Side-chain replacements in a minibinder against an archaeal cupin domain protein

The target was a cupin domain protein from Archaea.

Target sequence: MNAIEVAEQAAELEEESEESVESIRTDSFSLEVMRFEPGDEDPLHAHAEEEIYHVTSGAGKINVEGDVSPVSQGDVIHLEPGTDHQFLEFEDELVMSVLYAPAKGSNN

Starting binder sequence: NPELEGMTPRDRRIVERLIAIREAIRQTMRDNGLVGSDSPAGLELLAYADATSILIERLRRRAQ

Modelled complex:
């Protein structure tokens, strides 16, 4: 398994104007690094997988089924399958890693 | 399992899924020699194992 640093992955996302990259994938779960900046849009959506977000840098907000809450470095957010959510109101950037269980796309 | 005591059936199912995720993370760490590692991959996986424990505890406190 090649080691991937979240800060290094976030820098690559900014340079290439990409929002996410998968860092780890197993049969049981996958991990992604995600980066948002002001002006980006995260449309309201839901996934079939369990999701656990860990905010590694920055700040913003999350809308979970109409309830808007702030998020900042160190926060952990769990979303059950089918929970409508979106990240919004990014202050400078918002960098997160997210775990999907089972691995993203396995339940589709 | 003491982590499940006093929970509603719904909360119990959520915690069981979180426990399974935590074990999958820990098994991945064992399989790749990352237990106790200070490599970026080892630290990321440990952070997620710890995050699942935090989430389980939040649900346990809700049951009390």

Every structure and every verdict on binding here came from a prediction of the interface, and none was measured.

The first mutant, A41L, was computed to be neutral relative to the template, meaning the best design so far, which at this point was the starting binder. A41, in the binder's second helix, had only grazed target M1, whereas leucine reached target I24. The added hydrophobic contact brought no clear benefit, and the replacement was not kept.

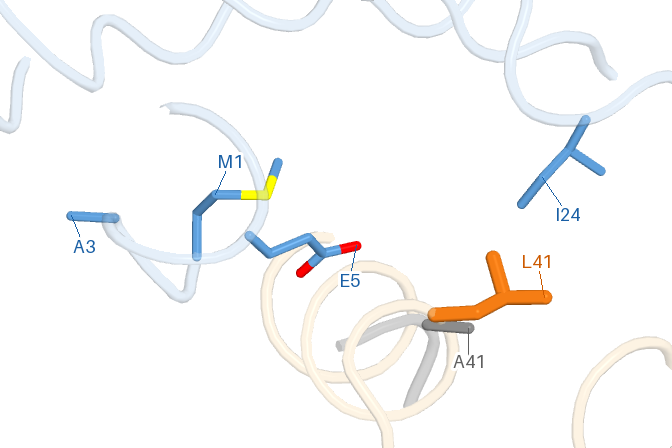
A41L beside target M1, A3, E5 and I24, with the old side chain in gray, the new one in orange and target residues in blue. Throughout, dashed lines are the polar contacts of just the one model drawn; the text counts only contacts that most of the models share.

L18A was computed to be unfavorable. In the template, L18 on the first helix lay against H78 on a target strand. With alanine, the binder could no longer be placed reliably on the target, perhaps because a methyl group was too short to cover the histidine ring.

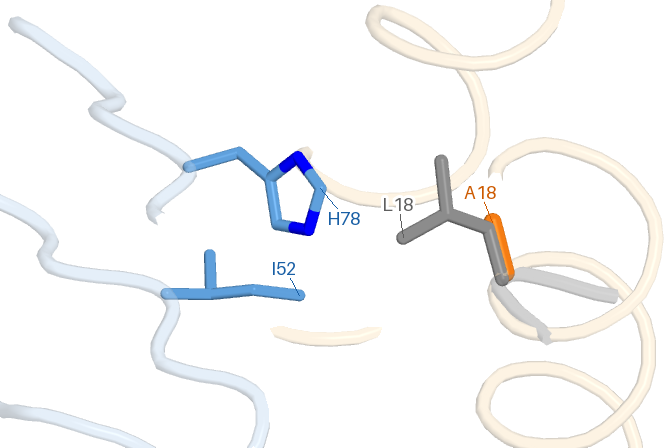
L18A overlaid on the template's pose, with target I52 and H78.

For R17Y, the computed effect was unfavorable. R17, on the first helix, had rested against target E50 and formed salt bridges with both E50 and target E80. The mutant's binding geometry was uncertain. Tyrosine carries no positive charge, so the likely cost was leaving both carboxylates without their partner.

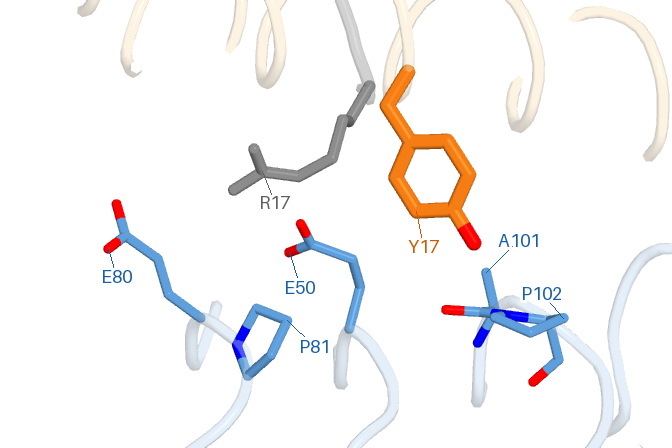
R17Y with target E50, E80, P81, A101 and P102.

N32R+E44L+A51K came out neutral in the calculation. Binder position 32, previously without a steady partner, gained a hydrogen bond to the backbone of target R25. L44 kept the glutamate's contact with target L31 and added I24, while K51 kept the alanine's contact with target V76 and added H54. This wider footprint gave no net predicted gain, and the template stayed as it was.

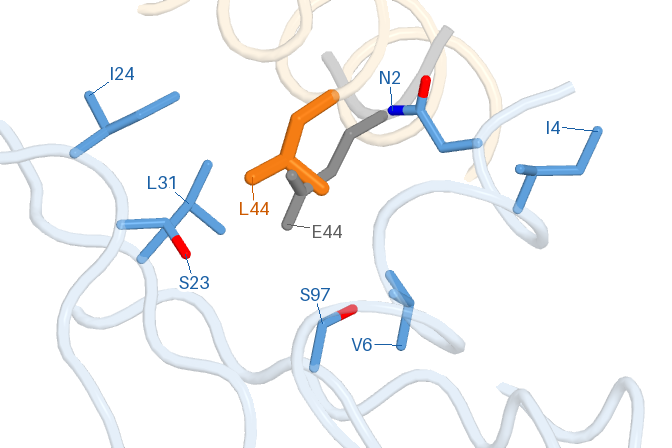
E44L among target residues including S23, I24, L31 and S97.

The mutant R17Y+A24L+L55N was computed to be unfavorable, and it yielded no trustworthy model of the complex. It removed the R17 salt bridges, enlarged a residue at the fringe of target S28 and F29, and put a polar amide where L55 had met target I52, V76 and H78. R17Y had already been harmful alone, so the other two replacements could not be judged.

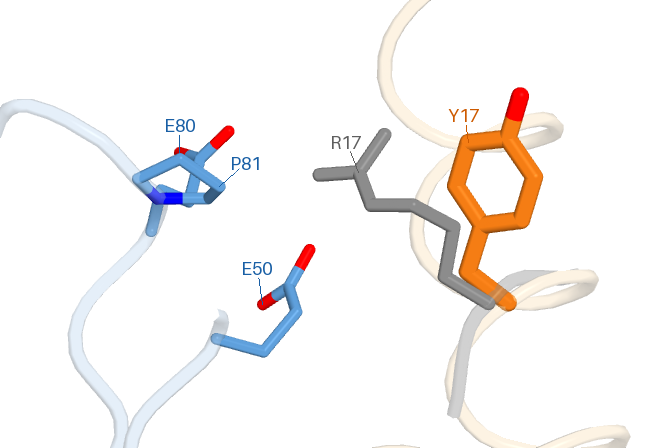
R17Y superimposed on the template's pose, near target E50, E80 and P81.

I21M had an unfavorable computed outcome. I21, on the first helix, had sat against target E50, L99 and A101, and the methionine mutant had no well-defined placement. Both side chains are hydrophobic, which suggested that this patch of strands preferred the compact, branched shape of isoleucine to a longer, flexible chain.

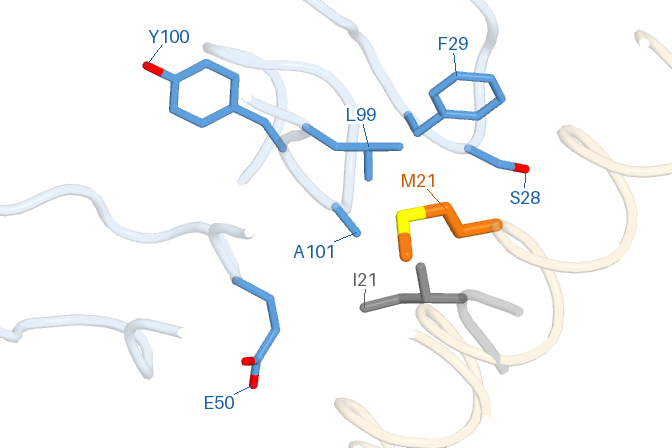
I21M with nearby target residues, including F29, E50, L99 and A101.

R17I was computed to be unfavorable, leaving the binder's position on the target in doubt. Isoleucine could offer hydrocarbon surface, as the arginine stem had, but no salt bridge to target E50 or E80. With an aromatic and an aliphatic residue both falling short, position 17 appeared to need the charge and reach of arginine.

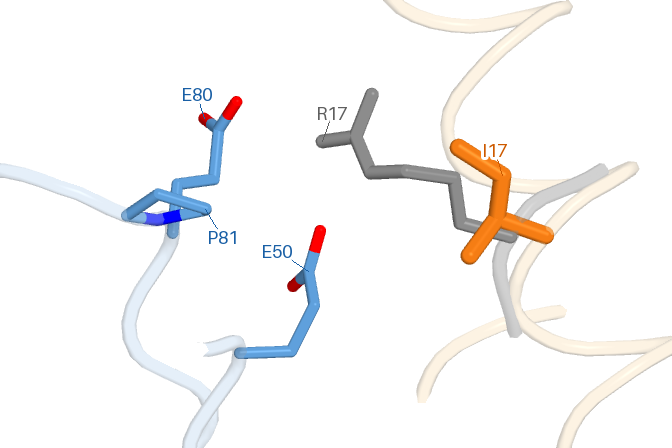
R17I laid over the template's pose, with target E50, E80 and P81.

The calculation rated I25M unfavorable. I25 had nestled against target F29 and L99, one helical turn from binder I21. No dependable complex emerged to show what methionine did there, but as at position 21, hydrophobicity alone seemed insufficient without the right shape.

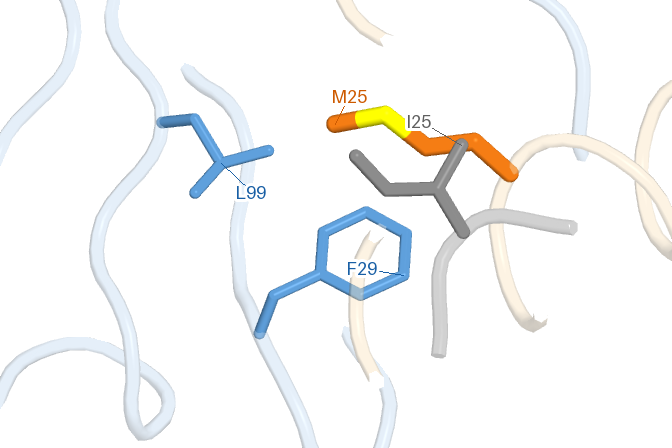
I25M next to target F29 and L99.

I14M was computed to make little difference. Isoleucine and methionine both leaned on E80 in a target loop, so this first-helix position seemed less particular about shape than positions 21 and 25. The template retained I14.

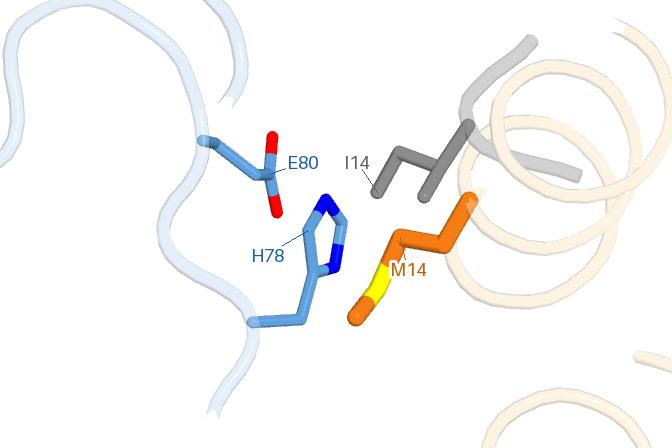
I14M with target H78 and E80.

Together, L18N+E44S+L55Y were computed to be unfavorable. In the template, L18 had touched target H78, E44 had touched target L31, and L55 had covered target I52, V76 and H78. The mutant could not be positioned with confidence. Polarity at 18, lost reach at 44 or crowding at 55 could each have contributed, although L18A had already shown position 18 to be sensitive.

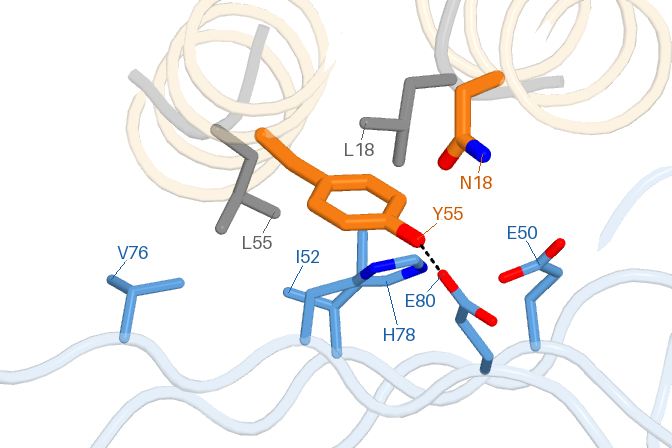
L55Y and L18N with target E50, I52, V76, H78 and E80.

T28L+P40K+Y48L gave an unfavorable computed result, with no reliable binding arrangement. T28 had contacted target F29, and P40 had contacted E5 in a target helix. Y48, on the second helix, had spread across target L31, I52, S97, V98 and L99, hydrogen bonding to the strand backbone and to S97. Losing that network was one possible cause, but the effects of the three replacements could not be separated.

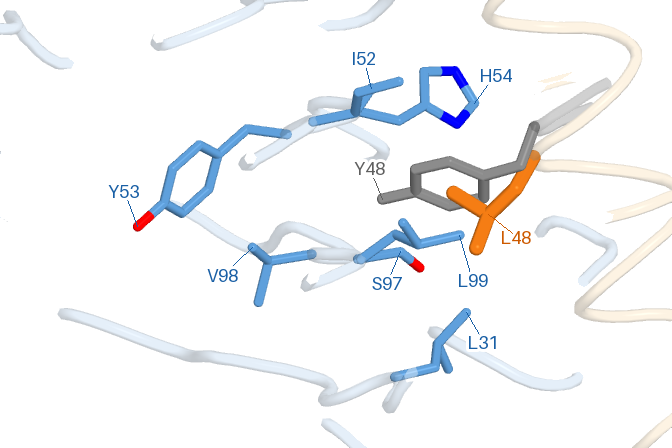
Y48L facing target residues including L31, I52, S97, V98 and L99.

L59Y was computed to be strongly favorable. L59, near the end of the second helix, had made no consistent contact, whereas tyrosine lay against target H78 and hydrogen bonded to it. A longer aromatic side chain with a hydroxyl plausibly suited a histidine, which is itself both aromatic and polar. Binder R17 lost its close packing with target E50 but kept its salt bridges. This mutant became the template.

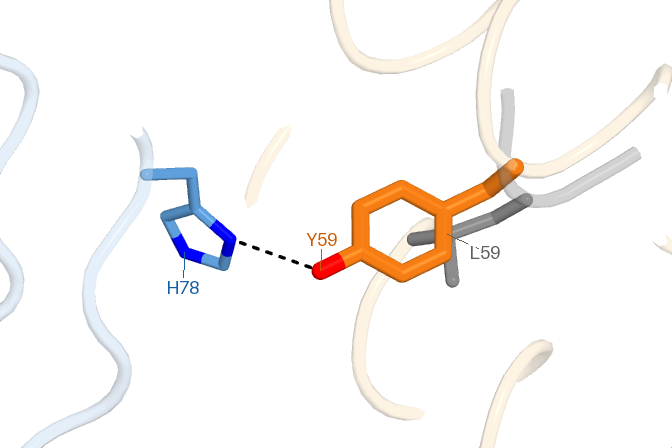
L59Y beside target H78.

On the new template, L18F was computed to be strongly unfavorable. Phenylalanine still met target H78, but contacts shifted elsewhere. The binder lost the R17 salt bridge to target E80 and the contacts of E44 with target L31 and Y48 with target V98. Meanwhile R17 settled back against target E50, N32 reached target M1, and A41 made a backbone hydrogen bond with target I4. The bulky ring may have nudged the whole binder into a poorer fit.

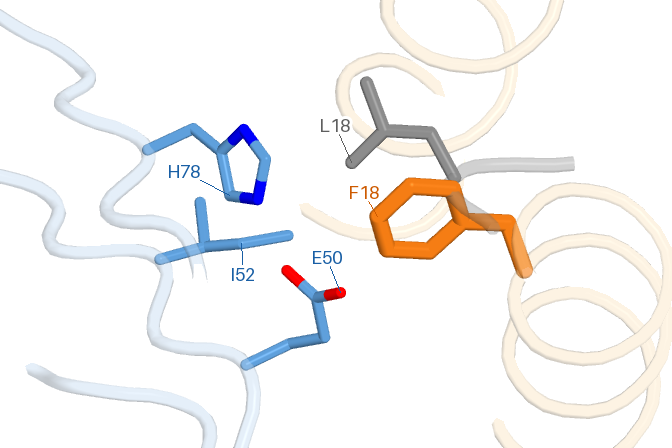
L18F with target E50, I52 and H78.

For I21S+A24I+E44L, the computed outcome was unfavorable by a large margin, and the binder's placement was unresolved. Serine removed most of the hydrophobic side chain at 21, isoleucine added bulk where A24 now touched target F29, and leucine could not keep the E44 hydrogen bond to target S23. Given the earlier sensitivity of position 21, I21S was a reasonable suspect, though it was never tested alone.

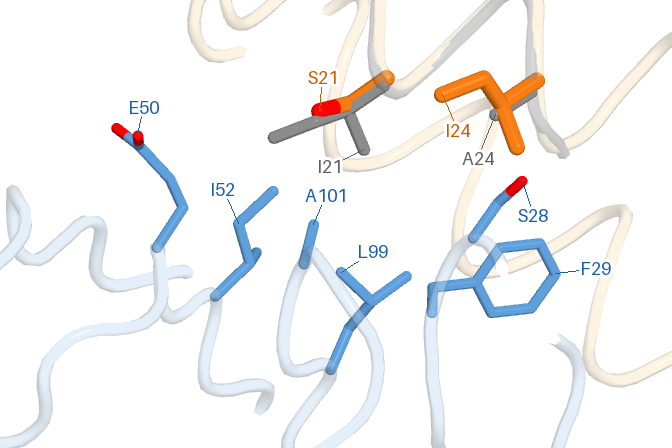
I21S and A24I overlaid on the template's pose, with target residues including F29, E50, L99 and A101.

Y48T+T52L+R58M was computed to be neutral and was not carried forward. T48 kept only target L99 from the tyrosine's broad network, and M58 merely brushed target V76, whose backbone the arginine had hydrogen bonded. In return, L52 firmed up a marginal contact with target I52, and binder I54 reached target V76. Either the new hydrophobic contacts offset the losses, or the lost hydrogen bonds had been worth little.

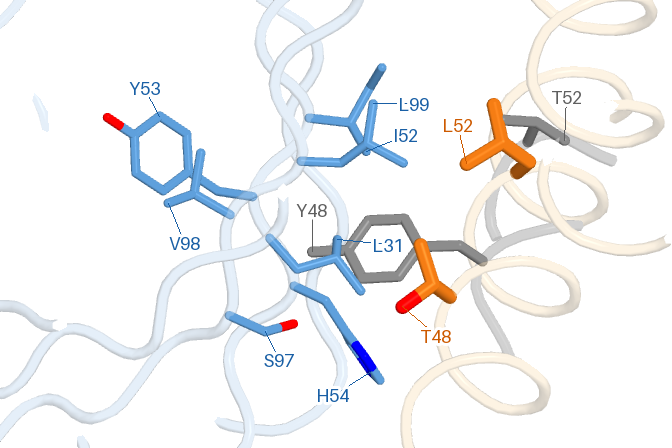
Y48T and T52L with target residues including L31, I52, H54, S97 and L99.

E44Q left the computed result essentially unchanged. Glutamine preserved the hydrogen bond to target S23 and the contact with target L31, and also reached target M1. The negative charge at this second-helix position therefore seemed dispensable. The template kept E44.

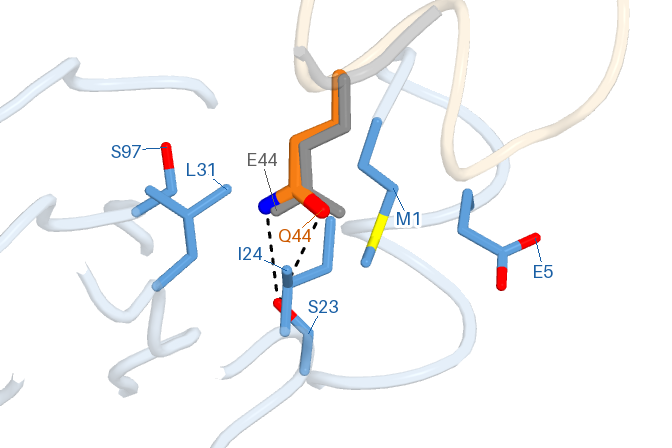
E44Q near target residues including M1, S23, I24 and L31.

L55V was computed to be favorable and joined L59Y in the template. Leucine had spanned target I52, V76 and H78, whereas valine touched only H78. Binder T52 gained a contact with target I52, and Y59 lost its hydrogen bond to target H78. The smaller residue may have let the second helix sit more comfortably, but the contacts alone did not explain the gain.

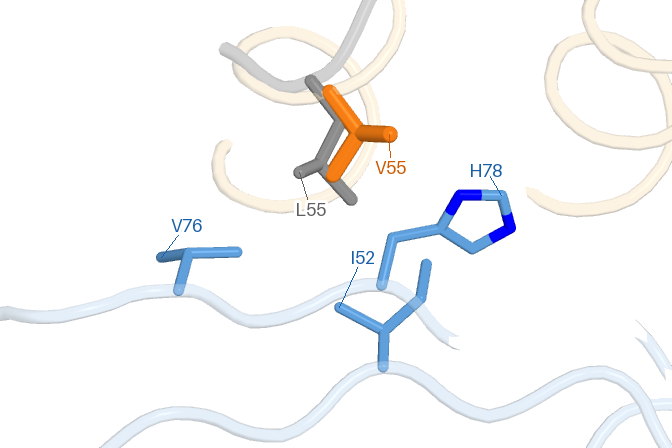
L55V with target I52, V76 and H78.

The computed effect of I14V+E44R+Y48A was favorable, and all three replacements entered the template. V14 stayed against target E80. R44 kept target I24 but gave up the glutamate's contacts with target M1, S23 and L31. A48 retained only target L31, losing all of the tyrosine's hydrogen bonds. Elsewhere, L18 gained target E50 and V55 gained target I52. Less bulk may have allowed the helices to seat better, though no single replacement could be credited.

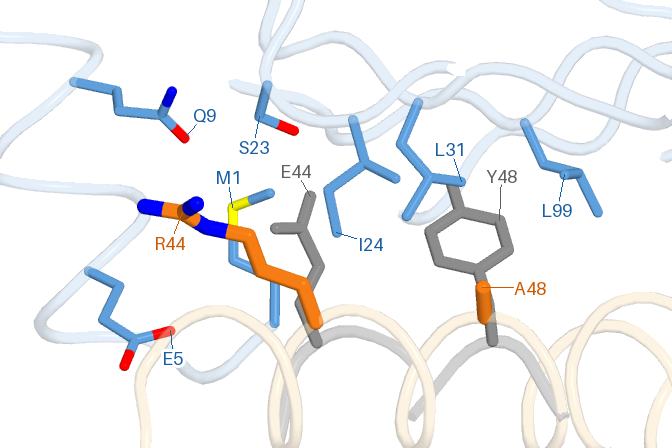
Y48A and E44R with target residues including M1, S23, I24, L31 and L99.

R17L+L43S+V55A was computed to be strongly unfavorable and produced no credible docked structure. It removed the R17 salt bridges to target E50 and E80, changed a leucine that had only skimmed target M1 and N2, and shortened the valine lying on target I52 and H78. The result agreed with the earlier losses of R17, although the other replacements may have added to it.

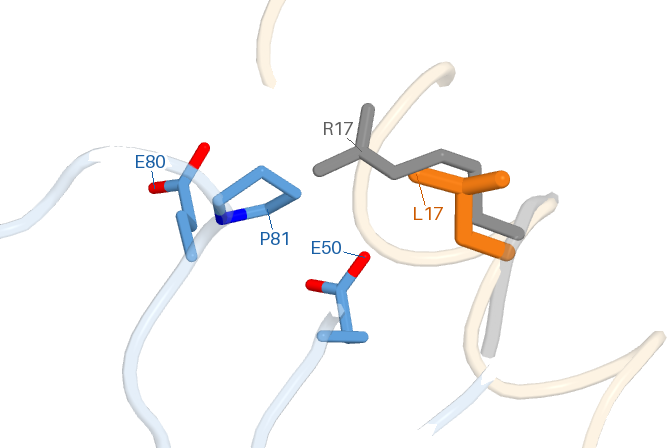
R17L superimposed on the template's pose, with target E50, E80 and P81.

The best design overall carried I14V+E44R+Y48A+L55V+L59Y, and its predicted binding was far more favorable than that of the starting binder.

Final binder sequence: NPELEGMTPRDRRVVERLIAIREAIRQTMRDNGLVGSDSPAGLRLLAAADATSIVIERYRRRAQ

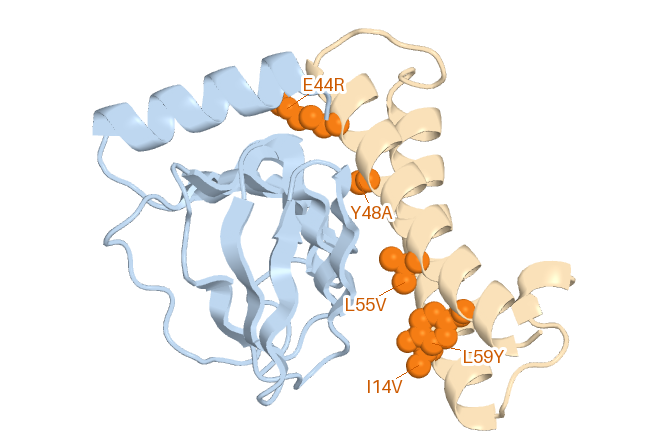
The whole final complex, with the target in pale blue, the binder in pale orange and the side chains that differ from the start as orange spheres.

On the binder's first helix, the predictions favored arginine at 17, bridging target E50 and E80, followed by closely fitted aliphatic residues: leucine at 18 against target E50 and H78, isoleucine at 21 against target E50 and A101, and isoleucine at 25 against target F29 and L99. Position 14 accepted several hydrophobic side chains. Binder R10, paired with target E80, and binder L45, against target I24 and F29, also belonged to the final interface but were never varied.

On the second helix, the predictions favored valine at 55, over target I52 and H78, and tyrosine at 59. That tyrosine brought the one large gain, although its contact with target H78 was no longer evident in the final model. Position 44 was permissive, and alanine served at 48 when accompanied by V14 and R44. The changes to avoid, by these predictions, were removing the charge at 17, shrinking or enlarging L18, and putting methionine at 21 or 25. Fit and charge pairing appeared to matter more to this target than simply adding contacts.